The target was a GntR family transcriptional regulator from Pseudomonadota, or possibly one domain of it. The site combined a largely helical surface with a loop near the N-terminus, and the binder was a 116-residue nanobody. No experiment stood behind the structures or the binding outcomes here; both were predictions.

Target sequence: MSSLANPSTPTPHWNPDAHADGNLREAIVQHIRIGIVSGQIAPDELLTVPSLSKSLGVSTTPIREALLELSNAGLIEPRRNRGFRVCSTSPKELEDLFSIRAQLESFALSLIEGCSEQEEAELHRLAKDVQASVEQGDTVGYVMTDRAFHQRLVSLAGNPKLTQLIMDLRNNMRLYGIETQAGRERQSKSVQEHFEMIRLICDGKSAVAAELVKPHILDWQPIFLEALKDAGGAA

Starting nanobody: QVQLQESGGGLVQAGGSLRLSCVASGRTFYFMQMVWFRQAPGKERKFVAAINIVKIDYAESVKGRFTISRDNAKNTVHLQMNSLKPEDTAVYYCHSENIFSGESYWGKGTQVTVSS

The two are predicted to dock like this:
């Protein structure tokens, strides 16, 4: 029930203890990270502990911890007396990230020595989840399901350190242009490439899958760079 | 600029069910706090249910009977209303607030009428 005197602007009554089970800090981090990297939270957006605490109906401690974690990951930066500002990515940084990802992900796929029937079924289910998100135009769903698919895929290399390194890069890489016409077309084509990677790996052709994943990654680069110019304006 | 459009209202017998939908326009739907309110004739608007990125809350009078959920793919929030009672009769309004900017918007409302 609203406590305001004006009934046309009621305020919801958040129960401070009514939250999902689990680590609240991690939930806040994951949601804000996905919002930043998917573009739902714009560069230069200001995030403050008091406003987020009020808006989310949670105490300041998990929010402060979440914002510090995102700052350490380079997604936001402190502003003097003003909270945290969502960072942008320079064209040089973006190109460097694409170069590194193409090499590491291709290397991971080249190490895979086939897959079991259970592993194939898991990959297929995850690829279908990506497909559903793309078909629905669900940008946040696409980011989340694409990450789950690629994490499972590269994990077949059997090198947990390599998986962690790849996913750290993917999870903290800001995406640009994914909602443009070119980005939507690229998403649709990437779905087909996911199923082809599964087929190649499970047919013992991991070297071919490793070559496929390079353009799978690098074909995004011109889309991101064009969108970055538009987001940055005259900068 | 966000526009909200409610749908799914109507006439239903007591004990029945309805599913309300609120479709939001705009790129920031994922971070919108979405709230359902209702207003019976001659009464104040009253809180029904709310959802944001970390929590869901309900008015005590609807707990266990109503379920709020969101469908990010369709930029839609739903209110599943089960075991409806005549006292649930009201115009149901969708309200949104962007949790970062504080900008807020109201829908035009949808009528729910529960007959005995």

Numbering ran sequentially along each chain, without an antibody numbering scheme. Every replacement was made in the binder, and each candidate was compared with the baseline, the best design up to that point.

## Candidate 1: positions 56 and 57

Replacing isoleucine 56 with alanine and aspartate 57 with serine, both in CDR2, was predicted to loosen binding. Ile56 had only grazed the target, but Asp57 had rested against the target's Trp14 and Asn15 and hydrogen-bonded to the Asn15 backbone. Shortening it may have weakened that hold, although the candidate could not be placed reliably enough to tell.

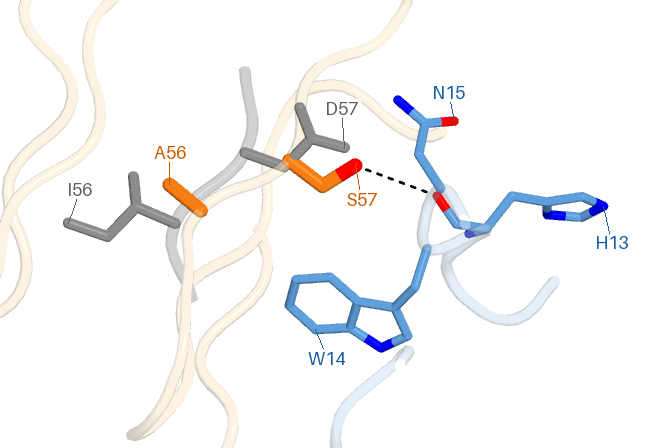
Aspartate 57 to serine and isoleucine 56 to alanine near target His13, Trp14 and Asn15, with old side chains gray, new ones orange and target residues blue. The close-ups each come from a single predicted structure, whose polar contacts are dashed; the discussion ignores those that don't recur across predictions.

## Candidate 2: positions 98 and 99

Asparagine 98 to histidine with isoleucine 99 to threonine, in CDR3, was predicted to enhance affinity. Asn98 had lacked a steady partner, whereas His98 hydrogen-bonded to the target's Gln40. Thr99 kept isoleucine's backbone hydrogen bond to target Ser55 and its contact with Leu56, and also packed against and hydrogen-bonded to target His31. Either new polar contact could have helped. Both replacements entered the baseline.

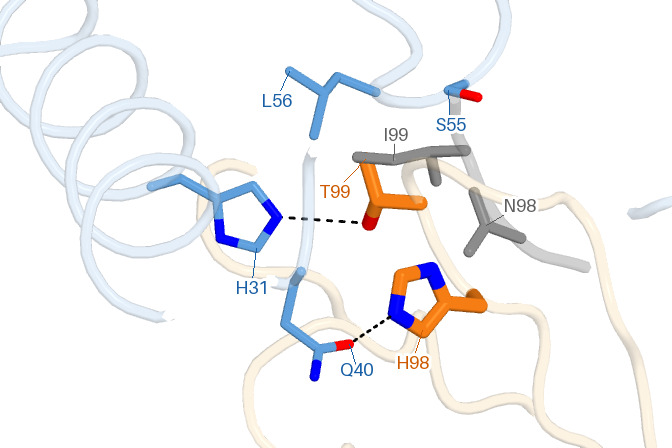
Isoleucine 99 to threonine and asparagine 98 to histidine, with target His31, Gln40, Ser55 and Leu56.

## Candidate 3: positions 31 and 100

With phenylalanine 31 changed to proline in CDR1 and phenylalanine 100 to glycine in CDR3, predicted binding went down. Phe31 had covered the target's His31, Ile34, Gly35, Gln40 and Val140, and Phe100 its His31, Ile32, Ile41 and Leu52. Proline made only a backbone hydrogen bond to His31, glycine hardly reached the target, and the binder shifted. Removing the rings probably left these largely nonpolar surfaces uncovered.

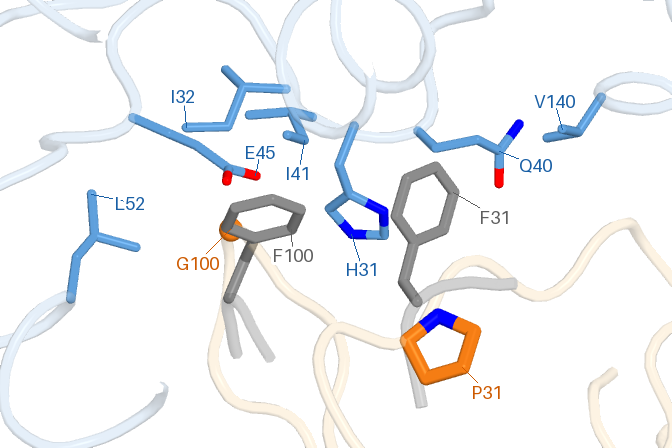
Phenylalanine 31 to proline and phenylalanine 100 to glycine, with target His31, Ile32, Gln40, Ile41, Leu52 and Val140.

## Candidate 4: positions 52 and 99

The computed effect of asparagine 52 to serine in CDR2, with threonine 99 to tyrosine, was a large reduction in binding. Asn52 had lain against the target's Trp14 and bonded to its Leu56 backbone, while Thr99 had sat among target His31, Ser55 and Leu56. Serine may have been too short, or tyrosine too bulky; no dependable pose emerged to settle the matter.

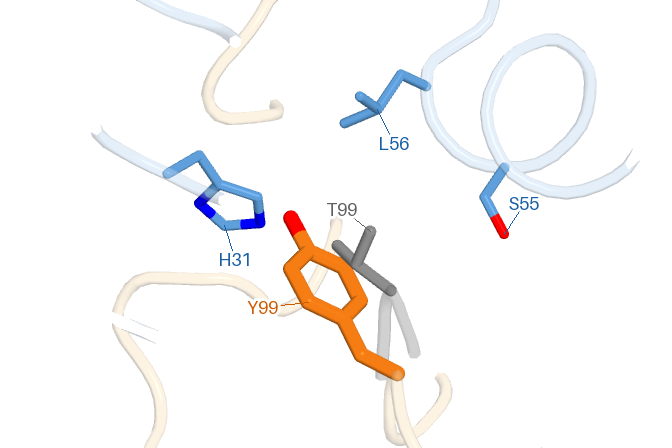
Threonine 99 to tyrosine, laid onto the earlier design's pose, beside target His31, Ser55 and Leu56.

## Candidate 5: positions 55 and 100

The candidate carrying lysine 55 to valine in CDR2 and phenylalanine 100 to tyrosine was expected to bind more tightly than the baseline. Val55 still touched the target's Trp14 but gave up lysine's hydrogen bonds to the Asn15 and Gly57 backbone. Tyr100 preserved the ring's packing and added a hydrogen bond to target His31, while Thr99 lost its own. Nearby, the binder's Asp57 gained contact with target His13 and the Trp14 backbone. These gains apparently outweighed the losses, which included the salt bridge from binder Arg27 to target Glu179. The pair was carried forward, with neither contribution isolated.

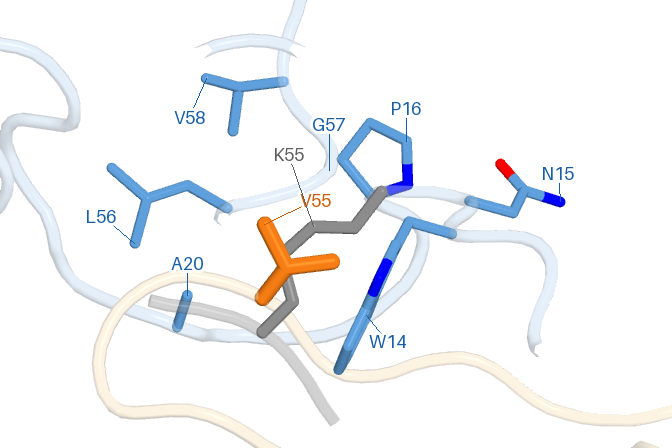
Lysine 55 to valine, with target Trp14, Asn15, Leu56 and Gly57.

## Candidate 6: positions 30 and 33

Tyrosine 30 to lysine with glutamine 33 to serine, in CDR1, was predicted to lower affinity sharply. Tyr30 had spanned the target's His31, Ile34, Val140 and Met144, and Gln33 had touched its Trp14. A flexible, charged side chain would plausibly suit that mostly hydrophobic patch less than a ring, but the candidate's placement was too uncertain to show this.

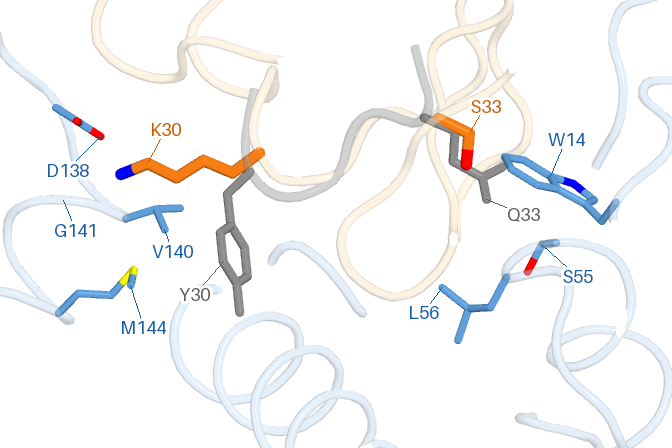
Tyrosine 30 to lysine and glutamine 33 to serine, with target Trp14, Ser55, Val140 and Met144.

## Candidate 7: positions 28 and 52

When threonine 28 in CDR1 became leucine and asparagine 52 became tryptophan, modelled binding fell steeply. Leu28 packed against the target's Gln40, which threonine had only brushed. Trp52 reached target His31 and Leu56 but lost asparagine's Trp14 contact and its hydrogen bond to the Leu56 backbone. The binder's Asp57 also lost its bond to the Trp14 backbone. Added bulk seemed a poor exchange for these polar contacts.

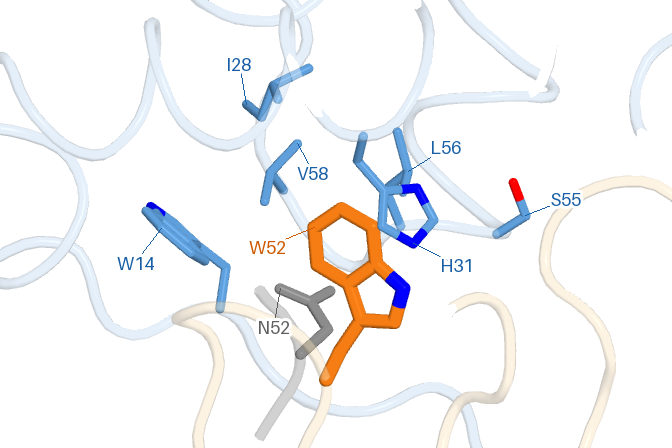
Asparagine 52 to tryptophan, with target Trp14, His31, Ser55 and Leu56.

## Candidate 8: position 31

Phenylalanine 31 to valine, on its own, greatly reduced predicted binding. Phenylalanine had reached the target's Ile34, Gly35, Gln40 and Val140, whereas valine met only His31 and Gln40. Both side chains are hydrophobic, so the position evidently needed the breadth of the ring as well.

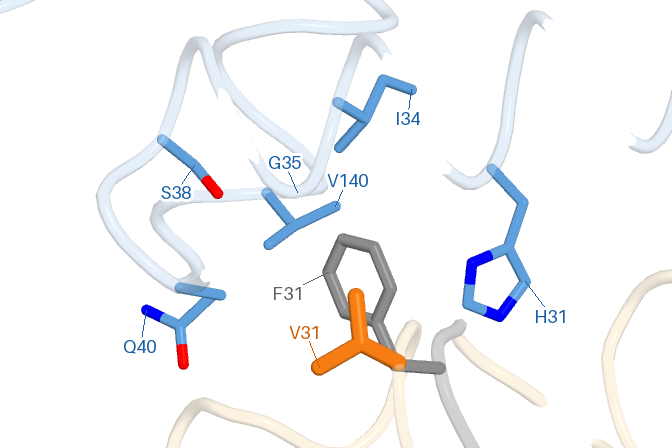
Phenylalanine 31 to valine, with target His31, Ile34, Gly35, Gln40 and Val140.

## Candidate 9: positions 50 and 104

Changing alanine 50 to valine in CDR2 and serine 104 to tyrosine in CDR3 gave a candidate expected to bind about as well as the baseline. Position 50 lost its contact with the target's Trp14, while position 104, previously unengaged, met target Asn6. The pose shifted, and the binder's framework residues Phe37 and Phe47 changed partners along the N-terminal loop. Gains and losses may have cancelled, and the baseline was retained.

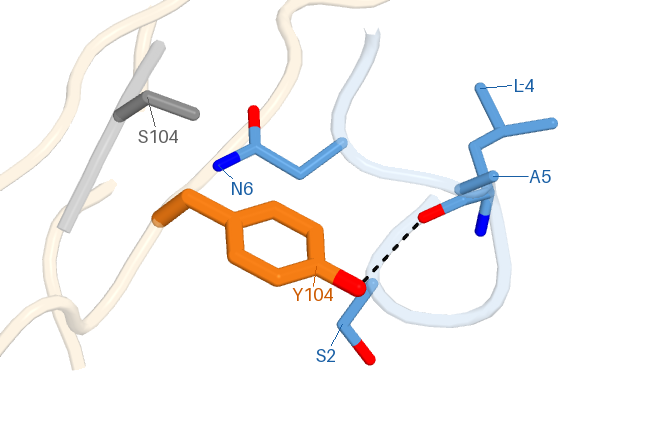
Serine 104 to tyrosine, with target Ser2, Leu4, Ala5 and Asn6.

## Candidate 10: position 54

Valine 54 to isoleucine, in CDR2, was computed to enhance affinity. Valine had only skimmed the target around Leu24, Ile28 and Leu56. Isoleucine, larger by a methylene group, settled against target Ala27, Ile28 and His31, probably filling space that had been loosely occupied. The binder's Phe31 also gained contact with target His31, and its Gln33 with target Ser55. Ile54 joined the baseline.

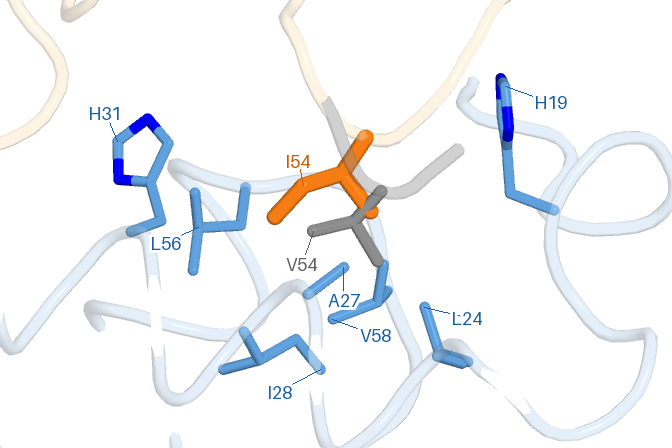
Valine 54 to isoleucine, with target Leu24, Ala27, Ile28 and His31.

## Candidate 11: positions 27 and 100

With arginine 27 changed to glutamate in CDR1 and tyrosine 100 to methionine, predicted binding dropped substantially. Arg27 had touched the target's Gly137 and lain near the like-charged Arg184, yet the oppositely charged glutamate found no stable partner. Met100 retained contact with target His31 and Ile41 but lost Ile32 and Leu52, along with tyrosine's hydrogen bonds to His31 and the Ile32 backbone. Any relief of charge repulsion apparently failed to compensate.

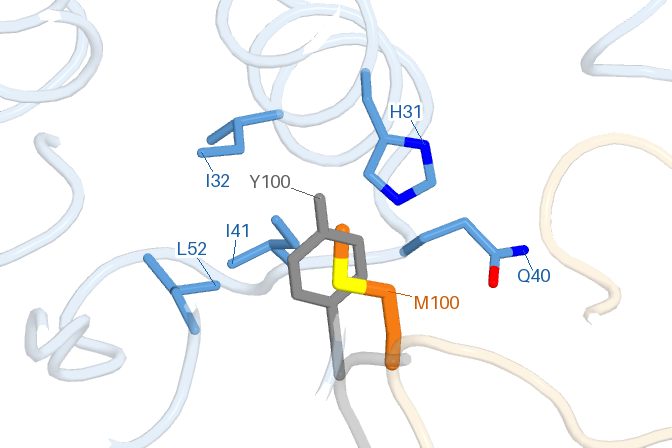
Tyrosine 100 to methionine, with target His31, Ile32, Ile41 and Leu52.

## Candidate 12: positions 98 and 100

The modelled effect of histidine 98 to tyrosine with tyrosine 100 to methionine was far weaker binding. Tyr98 lost histidine's hydrogen bond to the target's Gln40, and Met100 again touched only target His31 and Ile41. Sharing methionine and a large decline with the previous candidate suggested that Tyr100 mattered, although this replacement was never tested alone.

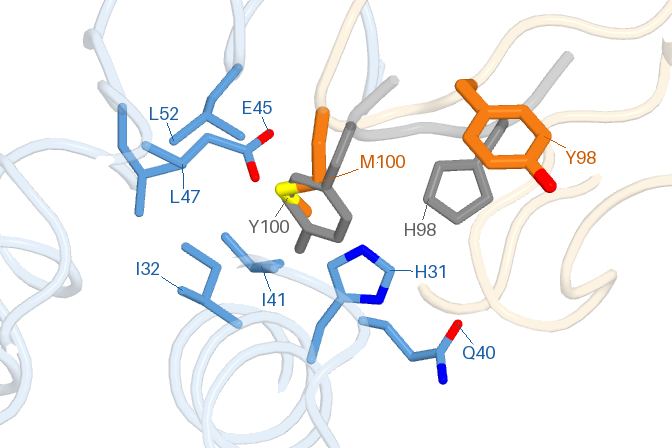
Tyrosine 100 to methionine and histidine 98 to tyrosine, with target His31, Ile32, Gln40, Ile41 and Leu52.

## Candidate 13: positions 28 and 99

The candidate with threonine 28 to aspartate and threonine 99 to glutamate was expected to bind much less tightly. Asp28 gained a hydrogen bond to the target's Gln40, and Glu99 one to its His31. However, the binder moved, its Gln33 lost packing against target Trp14 and Ser55, and its Phe37 left target Pro10. The new bonds may not have repaid that disruption and the cost of stripping water from charged groups.

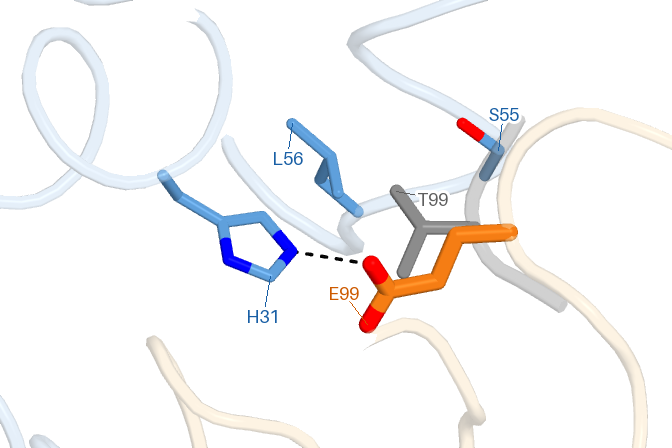
Threonine 99 to glutamate, with target His31, Ser55 and Leu56.

## Candidate 14: positions 31 and 99

Phenylalanine 31 to tyrosine with threonine 99 to serine was predicted to lower affinity markedly. Tyr31 bonded to the backbone of the target's His31 and Gly35 but lost Ile34. Ser99 kept the backbone bond to target Ser55 but none of threonine's packing. The pose shifted, and the binder's Tyr100 lost its bond to the target's Ile32 backbone. Either the added hydroxyl or the missing methyl could have upset the fit.

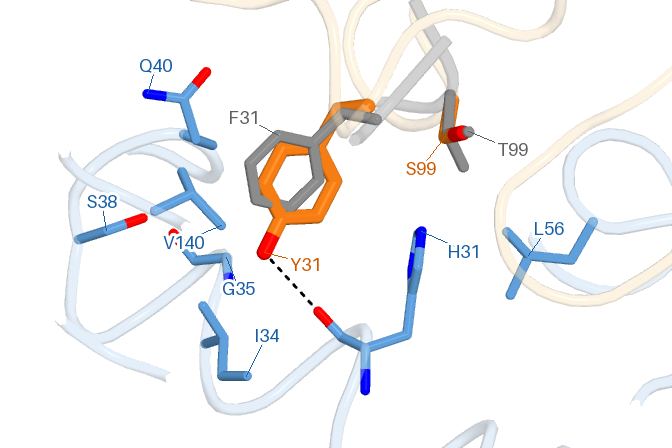
Phenylalanine 31 to tyrosine and threonine 99 to serine, with target His31, Ile34, Gly35, Leu56 and Val140.

## Candidate 15: position 99

When threonine 99 alone became glutamate, predicted binding went down. Glu99 hydrogen-bonded to the target's His31 but stopped packing against its Ser55, and the binder's Tyr100 lost its own His31 bond. The longer, charged side chain seemed to displace an existing interaction. The decline was smaller than in candidate 13, suggesting that Asp28 had added to the cost there.

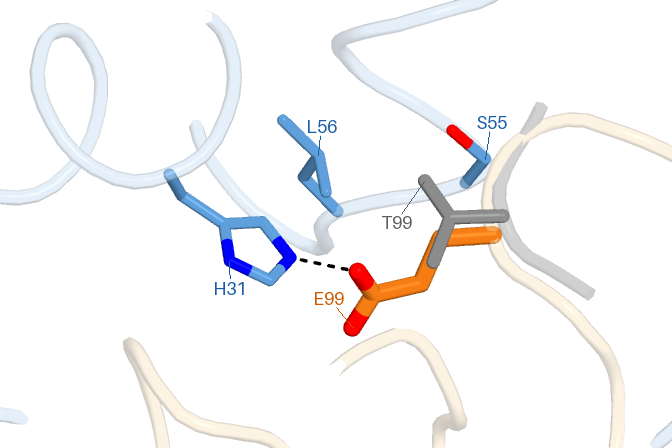
Threonine 99 to glutamate as a single replacement, with target His31, Ser55 and Leu56.

## Candidate 16: positions 55 and 57

The computed effect of valine 55 to isoleucine with aspartate 57 to proline was to reduce binding. In a shifted pose, Ile55 touched the target's Gly57 instead of Trp14. Pro57 lost aspartate's packing along target His13, Trp14 and Asn15 and its bond to the Trp14 backbone. Proline, which restricts the backbone and lacks a polar side chain, may have loosened CDR2's hold on this loop.

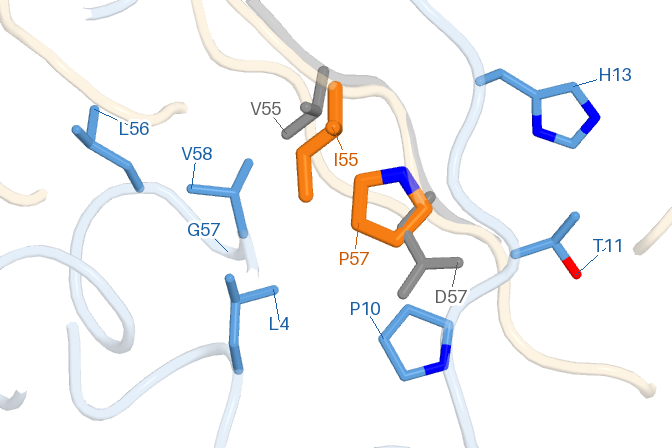
Valine 55 to isoleucine and aspartate 57 to proline, with the old binder laid onto the new pose, near target Leu4, Pro10, His13 and Gly57.

## Candidate 17: positions 27 and 54

Changing arginine 27 to histidine and isoleucine 54 to asparagine gave a candidate expected to bind far less tightly. Arg27 had touched the target's Gly137, and Ile54 its Ala27, Ile28 and His31. A polar amide would plausibly suit that largely nonpolar surface poorly, but without a trustworthy pose the cause remained open.

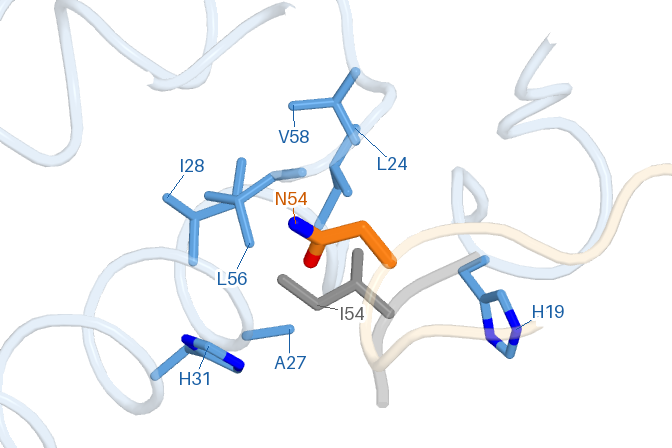
Isoleucine 54 to asparagine, laid onto the earlier design's pose, with target Ala27, Ile28 and His31.

## The resulting design

The best design was candidate 10, carrying Ile54, Val55, His98, Thr99 and Tyr100. It was predicted to bind far better than the starting nanobody, with a confidently modelled interface.

Final sequence: QVQLQESGGGLVQAGGSLRLSCVASGRTFYFMQMVWFRQAPGKERKFVAAINIIVIDYAESVKGRFTISRDNAKNTVHLQMNSLKPEDTAVYYCHSEHTYSGESYWGKGTQVTVSS

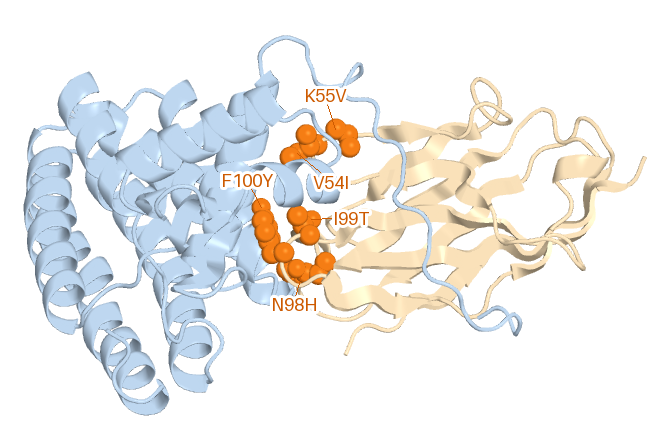
The final complex, with the target pale blue, the binder pale orange and side chains that differ from the start as orange spheres.

The predictions favored a binder that surrounded the target's His31 and covered the hydrophobic surface beside it. That meant rings at binder positions 30, 31 and 100: tyrosine toward target Val140 and Met144, phenylalanine over Ile34 and Gly35, and tyrosine against Ile32, Ile41 and Leu52. Binder position 54 favored isoleucine against target Ala27 and Ile28, and position 99 favored compact, neutral threonine beside target Ser55 and Leu56. Single replacements directly supported the choices at 31, 54 and 99.

On evidence from paired replacements, the predictions also favored binder His98 for bonding to target Gln40, and Asn52, Val55 and Asp57 around target Trp14, with the polar residues reaching the target's backbone. They disfavored shrinking the rings, placing a negative charge at 99, and gaining bulk or hydrogen bonds at the expense of the existing fit.